The target was a GYD domain-containing protein from Nitrobacteraceae.

Target sequence: MHFCLTGQYTPRALNAILENPKTDRQEAARKLIEAAGGKLISMFSVAADGPGVLVIFDVPDPGAAPAISGLTVTAGTLQNVKLTRLFTQDEIKQVRQNAAKLRSSYTPPGS

Starting nanobody, numbered sequentially along the chain: QVQLQESGGGLVQAGGSLRLSCAASGRTDSLYIMGWFRQAPGTEREFVAAIELAYGLSYYADSVKGRFTISIDKAKNTVYLQMNSLKPEDTAVYYCAAMRDGEYSYGYDYWGQGTQVTVSS

Computed backbone of the complex, before any changes:
Amino acid sequence: MHFCLTGQYTPRALNAILENPKTDRQEAARKLIEAAGGKLISMFSVAADGPGVLVIFDVPDPGAAPAISGLTVTAGTLQNVKLTRLFTQDEIKQVRQNAAKLRSSYTPPGS
Amino acid sequence: QVQLQESGGGLVQAGGSLRLSCAASGRTDSLYIMGWFRQAPGTEREFVAAIELAYGLSYYADSVKGRFTISIDKAKNTVYLQMNSLKPEDTAVYYCAAMRDGEYSYGYDYWGQGTQVTVSS
């Protein structure tokens, strides 16, 4: 299951980064995601409403995604965290096939 | 708010099949994902399968792909795990779990009490 996590560093996290500017935030993210059985796909720094990150990852257990995002908040690393569900092209084809199976059981208004 | 009740566990010979059921009751309209976990003695609880209720997508641990199938009967609020080609290493207590959609979800919020599956050689 694929997700995109976006968030902004808290002031506390930014101070910690400036005290240790060699810190590898991509390696930290990779270790957390892999501990949840997942895979880091991409990670970018963002310069929007302040310094932040955009992280694309997958997990075999979908319950791991909110656990990962929640930990970034409770650890004081990120704020304004958003977790977005991403569909692969194979997944969206399957969703369309499931919807097509339901068409015969649905009576639209004016039928 | 949500109650989960597993059934269908038991003793089966290797190569056999079992179908587990998990009936959900209470405030089930907020459920986003339902799934199955298992725990053998002396091991950590591990993910088996899940179904994403809004989209009908299913996910499986690599160890059970091709052998296990998760499904749902929405009319009965019941999730099934069809387990085929069972092996002795599938022996465990199987737990049903459910996760709500919402800002306060940090994973699976509701758990059943478990059902024993024993696969004899």

All structures and binding outcomes described here came from computation, and none was measured experimentally.

Design 1 carried Ser105→Tyr/Tyr108→Leu in the binder's CDR3. Ser105 had grazed target Pro66, while Tyr108 hydrogen-bonded to target Asp61 and rested against Gly63. The variant was predicted to bind worse than the starting nanobody, which remained the working design. No reliable pose emerged. Leucine's side chain cannot hydrogen-bond to Asp61, although the added bulk at 105 may also have mattered.

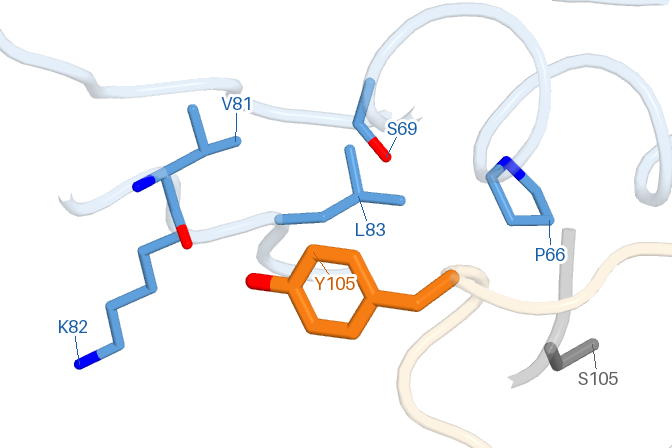
Ser105→Tyr laid onto the earlier pose near target Pro66, Ser69 and Leu83, with the old side chain gray, the new one orange and target residues blue. Throughout, dashed lines are the polar contacts of just the one model drawn; the discussion ignores those that don't recur across predictions.

Design 2 introduced Tyr55→Glu/Tyr59→Leu in CDR2. Tyr55 had lain against target Phe87 and Val95, with a backbone hydrogen bond to Asn98; Tyr59 touched target Met1 and hydrogen-bonded to Arg85 and Glu91. The calculation disfavored the pair and could not place the binder confidently. A carboxylate at 55 plausibly suited its nonpolar neighbors poorly.

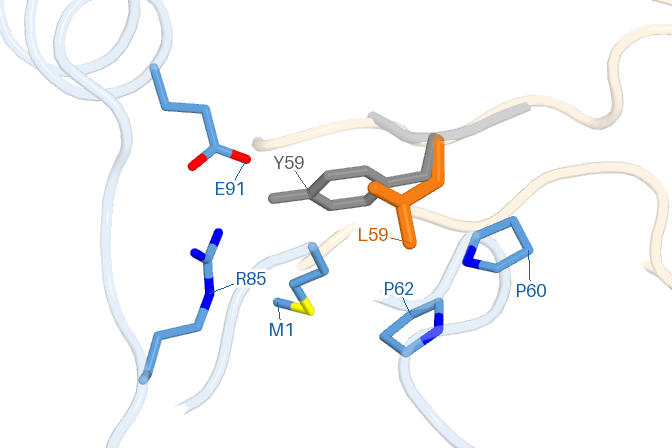
Tyr59→Leu laid onto the earlier pose near target Met1, Arg85 and Glu91.

Design 3 combined Ile33→Gln/Gly56→Phe/Tyr108→Arg. Ile33, in CDR1, had contacted target Pro62, Gly56 lightly touched target Asn98, and Tyr108 bonded to target Asp61. These mutations were predicted to be deleterious. With the pose uncertain, no single cause could be identified, but an arginine that might in principle pair with Asp61 did not rescue the combination.

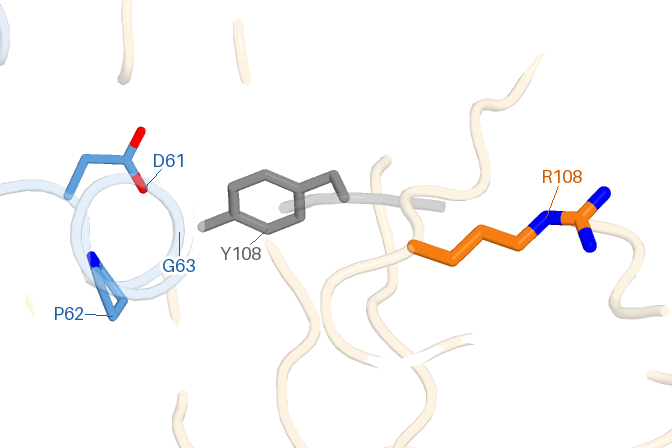
Tyr108→Arg laid onto the earlier pose beside target Asp61, Pro62 and Gly63.

In design 4, Tyr59→Trp/Met99→Ala altered the binder's contacts with target Met1, Arg85 and Glu91 (from Tyr59) and Gly63 (from Met99, in CDR3). By the model, this variant was less likely to bind, and its pose was unresolved. Tryptophan may have crowded its site, or alanine may have been too short to reach the target.

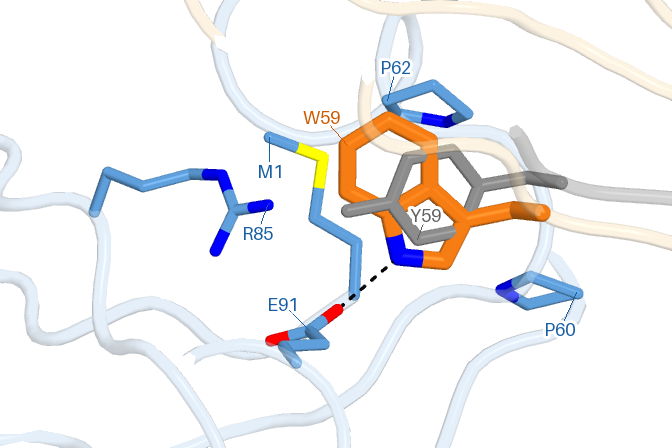
Tyr59→Trp near target Met1, Pro60, Arg85 and Glu91.

Design 5 carried Leu57→Phe/Tyr108→Thr. Leu57, in CDR2, had nestled among target Phe87, Glu91, Gln94 and Val95, and Tyr108 reached target Asp61 and Gly63. The change was predicted to be damaging, leaving no dependable pose. A rigid ring might not fit the leucine's niche, and threonine probably fell short of Asp61.

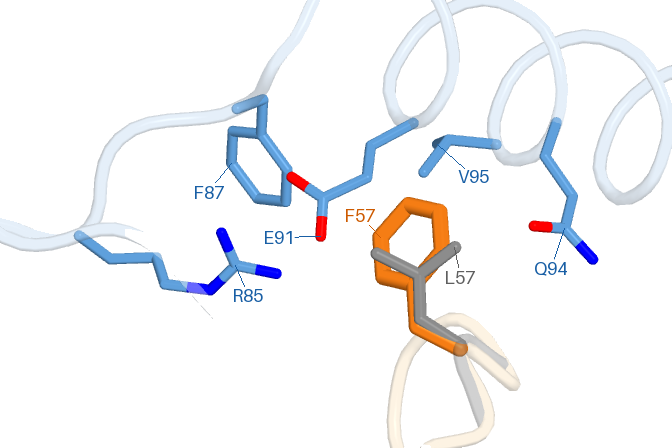
Leu57→Phe laid onto the earlier pose among target Phe87, Glu91, Gln94 and Val95.

Design 6 introduced Ala50→Met/Gly107→Ser/Tyr108→Leu. Ala50, in CDR2, had sat against target Pro62, Gly107 brushed target Gly63 and Pro66, and Tyr108 bonded to target Asp61. The binder was predicted to bind worse and could not be placed with confidence. Enlarging small residues near the target helix may have caused crowding, in addition to the removal of the hydrogen-bonding group at 108.

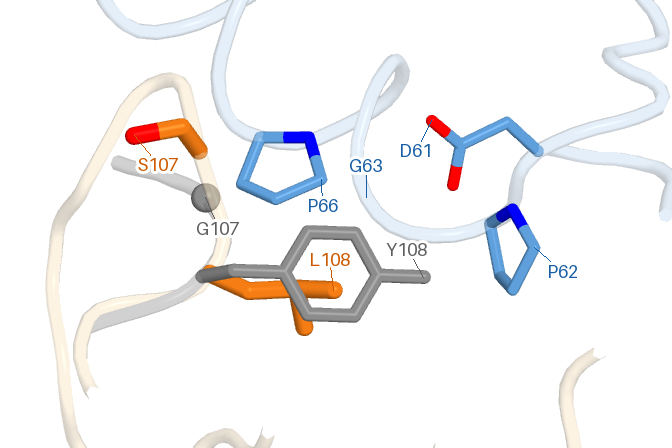
Tyr108→Leu/Gly107→Ser laid onto the earlier pose near target Asp61, Gly63 and Pro66.

Design 7 combined Tyr55→Phe/Leu57→Ile/Tyr106→Ser. Tyr55 and Leu57 had shared target Phe87 and Val95, while Tyr106, in CDR3, covered target Gly70. This set was disfavored by the calculation, which gave no trustworthy pose. Glycine leaves a helix surface open for a flat ring, which serine could not supply; the altered branching at 57 was another possible cause.

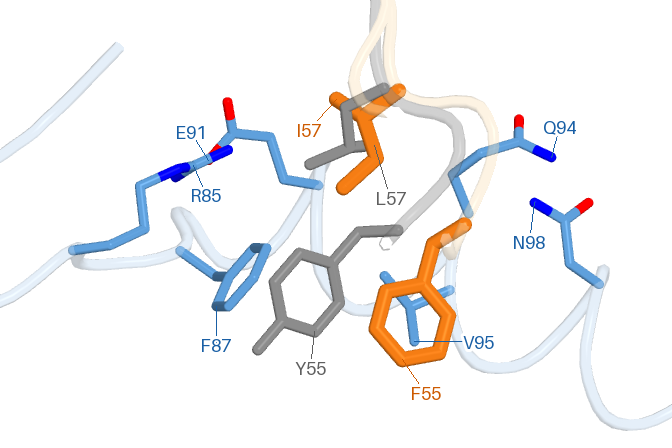
Leu57→Ile/Tyr55→Phe near target Phe87, Gln94, Val95 and Asn98.

Design 8 carried Tyr55→Phe/Glu103→Tyr. Tyr55 had contacted target Phe87, Val95 and Asn98, whereas Glu103, in CDR3, had no consistent partner. The pair was predicted to be neutral and was not kept. Phe55 preserved the tyrosine's contacts, suggesting that the hydroxyl was dispensable. Tyr103 reached target Phe3 and Leu83, without a net gain.

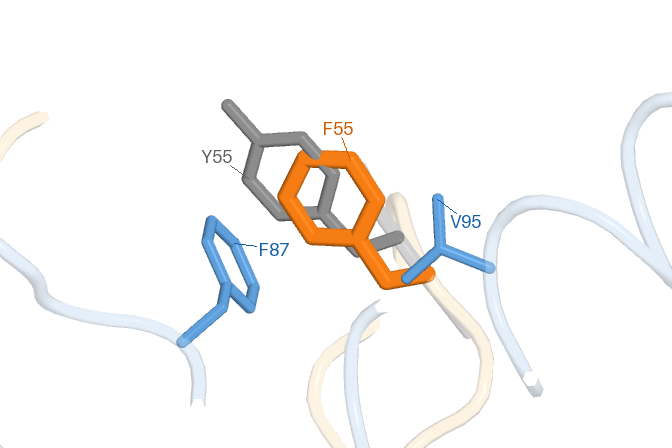
Tyr55→Phe beside target Phe87 and Val95.

Design 9 introduced Tyr59→Arg/Gly102→Leu. Tyr59 had touched target Met1 and hydrogen-bonded to Arg85 and Glu91, while Gly102, in CDR3, made no lasting contact. The variant was predicted to bind far better and became the working design. Arg59 retained Met1 but neither hydrogen bond, and Leu102 settled against target Phe3, Pro66 and Leu83. Covering this hydrophobic patch was a plausible source of the gain, although the mutations were not separated.

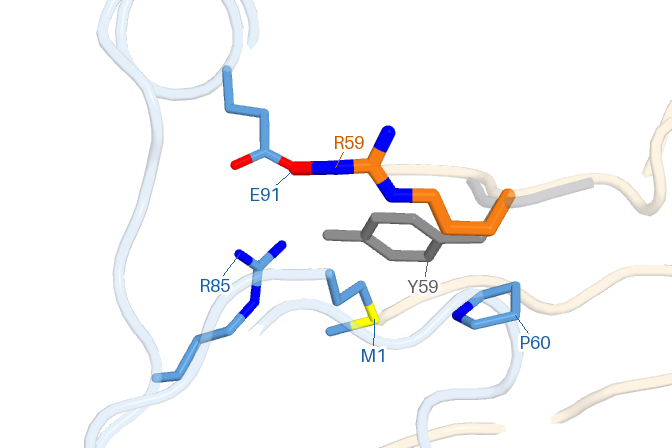
Tyr59→Arg near target Met1, Pro60, Arg85 and Glu91.

In design 10, Leu57→Pro/Gly107→His replaced the leucine lying among target Phe87, Glu91, Gln94 and Val95 and the glycine skimming target Gly63 and Pro66. The calculation strongly disfavored the result. Neither new residue held a contact, and the pose shifted: binder Phe47 and Ala50 left target Pro62, and Tyr55 lost its bond to target Asn98. Binder Tyr106 moved onto target Met1 and Phe3, and binder Glu52 approached the like-charged target Glu91. Proline may have distorted CDR2, or histidine may have lacked room.

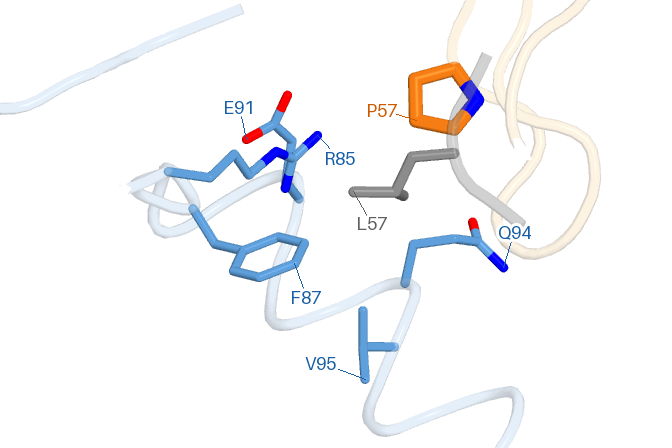
Leu57→Pro near target Phe87, Glu91, Gln94 and Val95.

Design 11 carried Tyr32→Arg/Tyr55→Val. Tyr32, in CDR1, had only grazed target Met1 and Arg85; Tyr55 engaged target Phe87, Val95 and Asn98. Both mutations together were predicted to be tolerated, with no gain, and were not retained. Arg32 had no stable partner, while Val55 kept the nonpolar contacts and the backbone bond. Position 55 apparently did not need an aromatic ring.

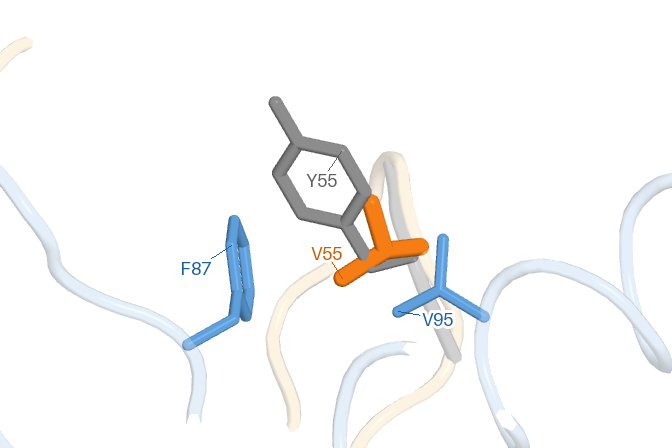
Tyr55→Val beside target Phe87 and Val95.

Design 12 combined Tyr55→Phe/Arg59→Tyr/Leu102→Gly. Tyr55 had lain against target Phe87 and Val95, Arg59 against Met1, and Leu102 against Phe3, Pro66 and Leu83. The model rated this variant much less likely to bind and found no convincing pose. Since Phe55 had been tolerated in design 8, undoing the design 9 mutations was the probable cause.

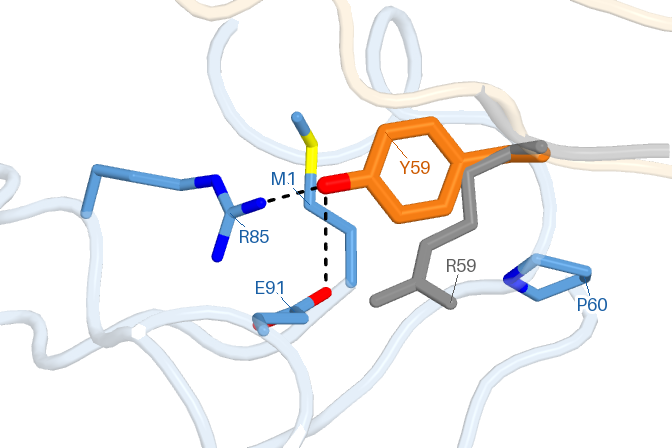
Arg59→Tyr near target Met1, Pro60, Arg85 and Glu91.

Design 13 introduced Glu52→Gln/Ser105→Met. Glu52, in CDR2, had touched target Met1 and formed a salt bridge with Arg85, while Ser105 lay at the edge of target Pro66. The pair was predicted to be severely damaging, and no reliable pose was obtained. Glutamine keeps glutamate's shape without its charge, so loss of the salt bridge was a likely reason, though bulk at 105 could not be excluded.

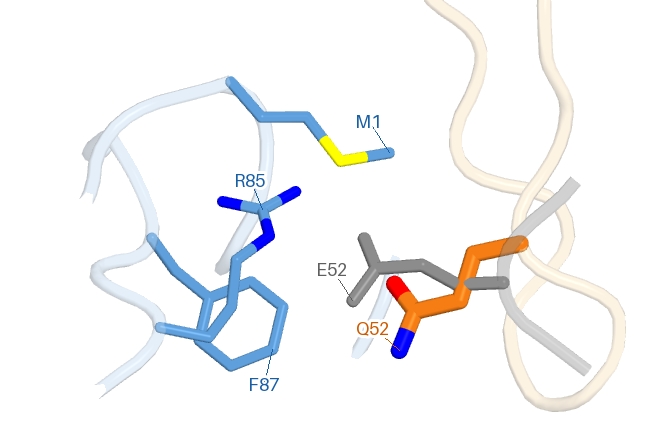
Glu52→Gln near target Met1, Arg85 and Phe87.

Design 14 carried Tyr32→Phe/Tyr108→Trp. Tyr32 had brushed target Met1 and Arg85, and Tyr108 contacted target Asp61 and Gly63. Predicted binding was essentially unchanged, so the working design stood. Phe32 leaned on Met1, and Trp108 kept the Asp61 hydrogen bond, presumably through its indole NH, while spanning Pro62 and Gly63. Binder Met99 gained contact with Pro62 as Ala50 lost it.

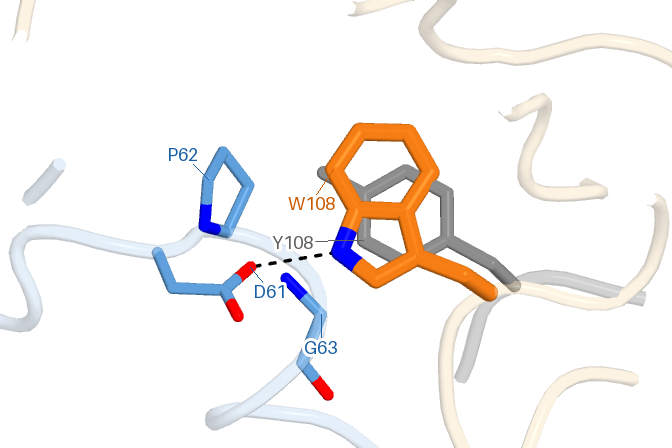
Tyr108→Trp beside target Asp61, Pro62 and Gly63.

In design 15, Gly56→Leu/Leu102→Ser changed a residue just reaching target Asn98 and another covering target Phe3, Pro66 and Leu83. The variant was predicted to bind worse. Leu56 made a backbone hydrogen bond to Asn98, but Ser102 had no persistent contact. A small polar side chain probably left the hydrophobic patch exposed.

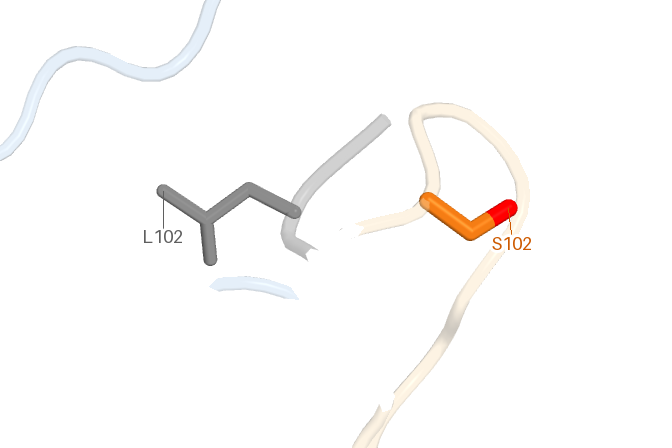
Leu102→Ser, with the old binder laid onto the new pose and no target residue close enough to be drawn.

Design 16 introduced Gly56→Asp/Tyr108→Trp, where Gly56 had grazed target Asn98 and Tyr108 had engaged target Asp61 and Gly63. This combination was predicted to be beneficial and became the working design. Asp56 formed a backbone hydrogen bond to Asn98, and the contacts around Trp108 matched those in design 14. Because that design had been neutral, Asp56 may have contributed, alone or together with the tryptophan.

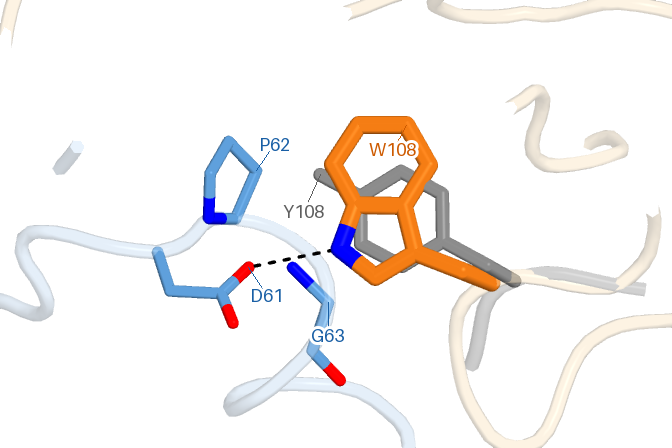
Tyr108→Trp with target Asp61, Pro62 and Gly63.

Design 17 carried Met99→Leu/Tyr106→Phe. Met99 had by then spanned target Pro62, Gly63 and Pro66, and Tyr106 covered target Gly70. The mutations were predicted to be neutral and were not adopted. Leu99 retained only Pro66, Phe106 touched target Gly70 and Thr74, and binder Ser105 closed onto Pro66. These conservative changes seemed to redistribute contact without improving it.

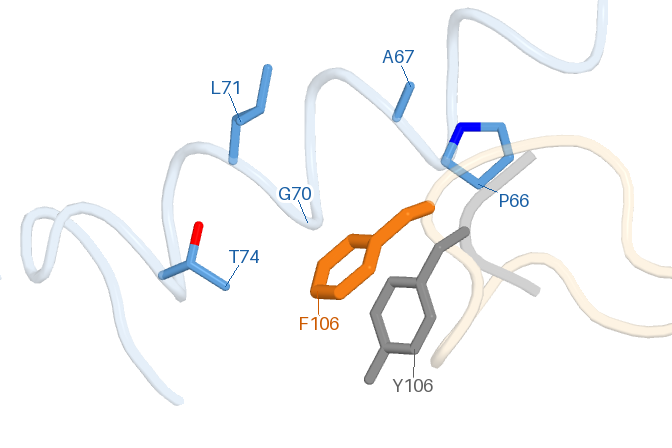
Tyr106→Phe near target Ala67, Gly70 and Thr74.

Design 18 combined Ile33→Ala/Met99→Leu/Tyr106→Phe. Ile33 had contacted target Met1 and Pro62, Met99 lay along Pro62, Gly63 and Pro66, and Tyr106 sat over Gly70. The calculation favored this variant, making it the working design. Ala33 still touched Pro62, Leu99 kept the methionine's contacts, and Phe106 stayed on Gly70. Binder Ala50 regained Pro62 and Asp56 drew closer to target Asn98, while framework Phe37 lost Asp61, framework Phe47 lost Pro62, and Leu102 lost Pro66. Ala33, the only difference from design 17, accounted for the gain in this background, perhaps by making room around Pro62.

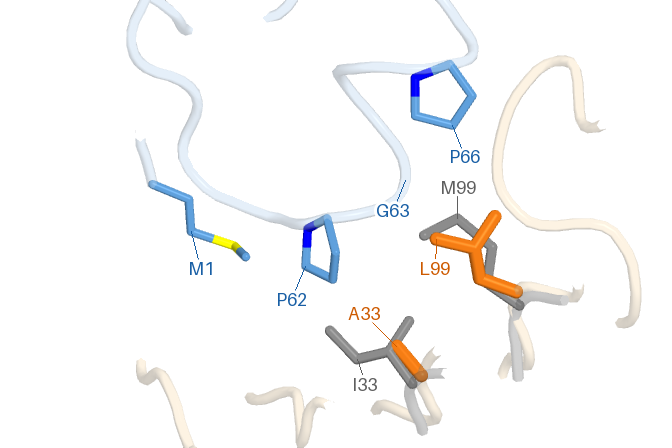
Met99→Leu/Ile33→Ala near target Met1, Pro62, Gly63 and Pro66.

Design 19 introduced Asp56→Pro/Leu102→Arg. Asp56 had touched and backbone-bonded to target Asn98, and Leu102 lay against target Phe3 and Leu83. The pair was predicted to be deleterious and was not kept. Pro56 preserved both interactions, but Arg102 only skimmed target Pro66 and Leu83, and binder Phe106 left Gly70. New contacts from binder Glu103 to target Ser69, Lys82 and Leu83 did not compensate. A charged side chain was probably a poor match for the hydrophobic patch.

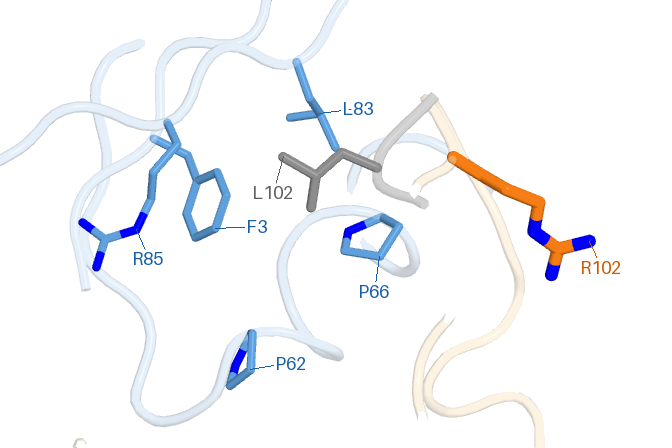
Leu102→Arg near target Phe3, Pro66, Leu83 and Arg85.

Design 18 was the best overall, carrying Ile33→Ala/Gly56→Asp/Tyr59→Arg/Met99→Leu/Gly102→Leu/Tyr106→Phe/Tyr108→Trp. It had a confidently modelled interface and was predicted to bind far better than the starting nanobody.

Final sequence: QVQLQESGGGLVQAGGSLRLSCAASGRTDSLYAMGWFRQAPGTEREFVAAIELAYDLSRYADSVKGRFTISIDKAKNTVYLQMNSLKPEDTAVYYCAALRDLEYSFGWDYWGQGTQVTVSS

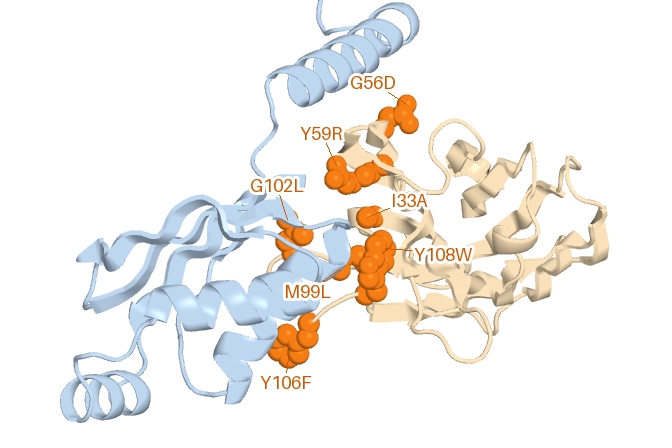
The final complex, with the target pale blue, the binder pale orange and side chains differing from the start shown as orange spheres.

Against this target, the predictions favored a binder with leucine at 102 covering the strand residues Phe3 and Leu83. Around target Pro62 and its helix, they favored small residues at binder positions 33 and 50, an aliphatic residue at 99 and a ring at 106 over Gly70. Position 108 was best served by an aromatic hydrogen-bond donor for target Asp61, with framework Phe47 lying against Pro60 and Asp61.

In CDR2, the preferred arrangement paired Glu52 with target Arg85 and placed Arg59 against target Met1 and Pro60, where it finally hydrogen-bonded to the Pro60 backbone. Leu57 and a tyrosine, phenylalanine or valine at 55 covered target Phe87 and Val95, while Tyr55 and Asp56 made backbone hydrogen bonds to target Asn98. Although most mutations were tested only in combination, the predictions argued against glycine, serine or arginine at 102, removing the charge at 52, adding an acid at 55, replacing Leu57, enlarging residues 50, 105 or 107, and losing the ring at 106 or 108.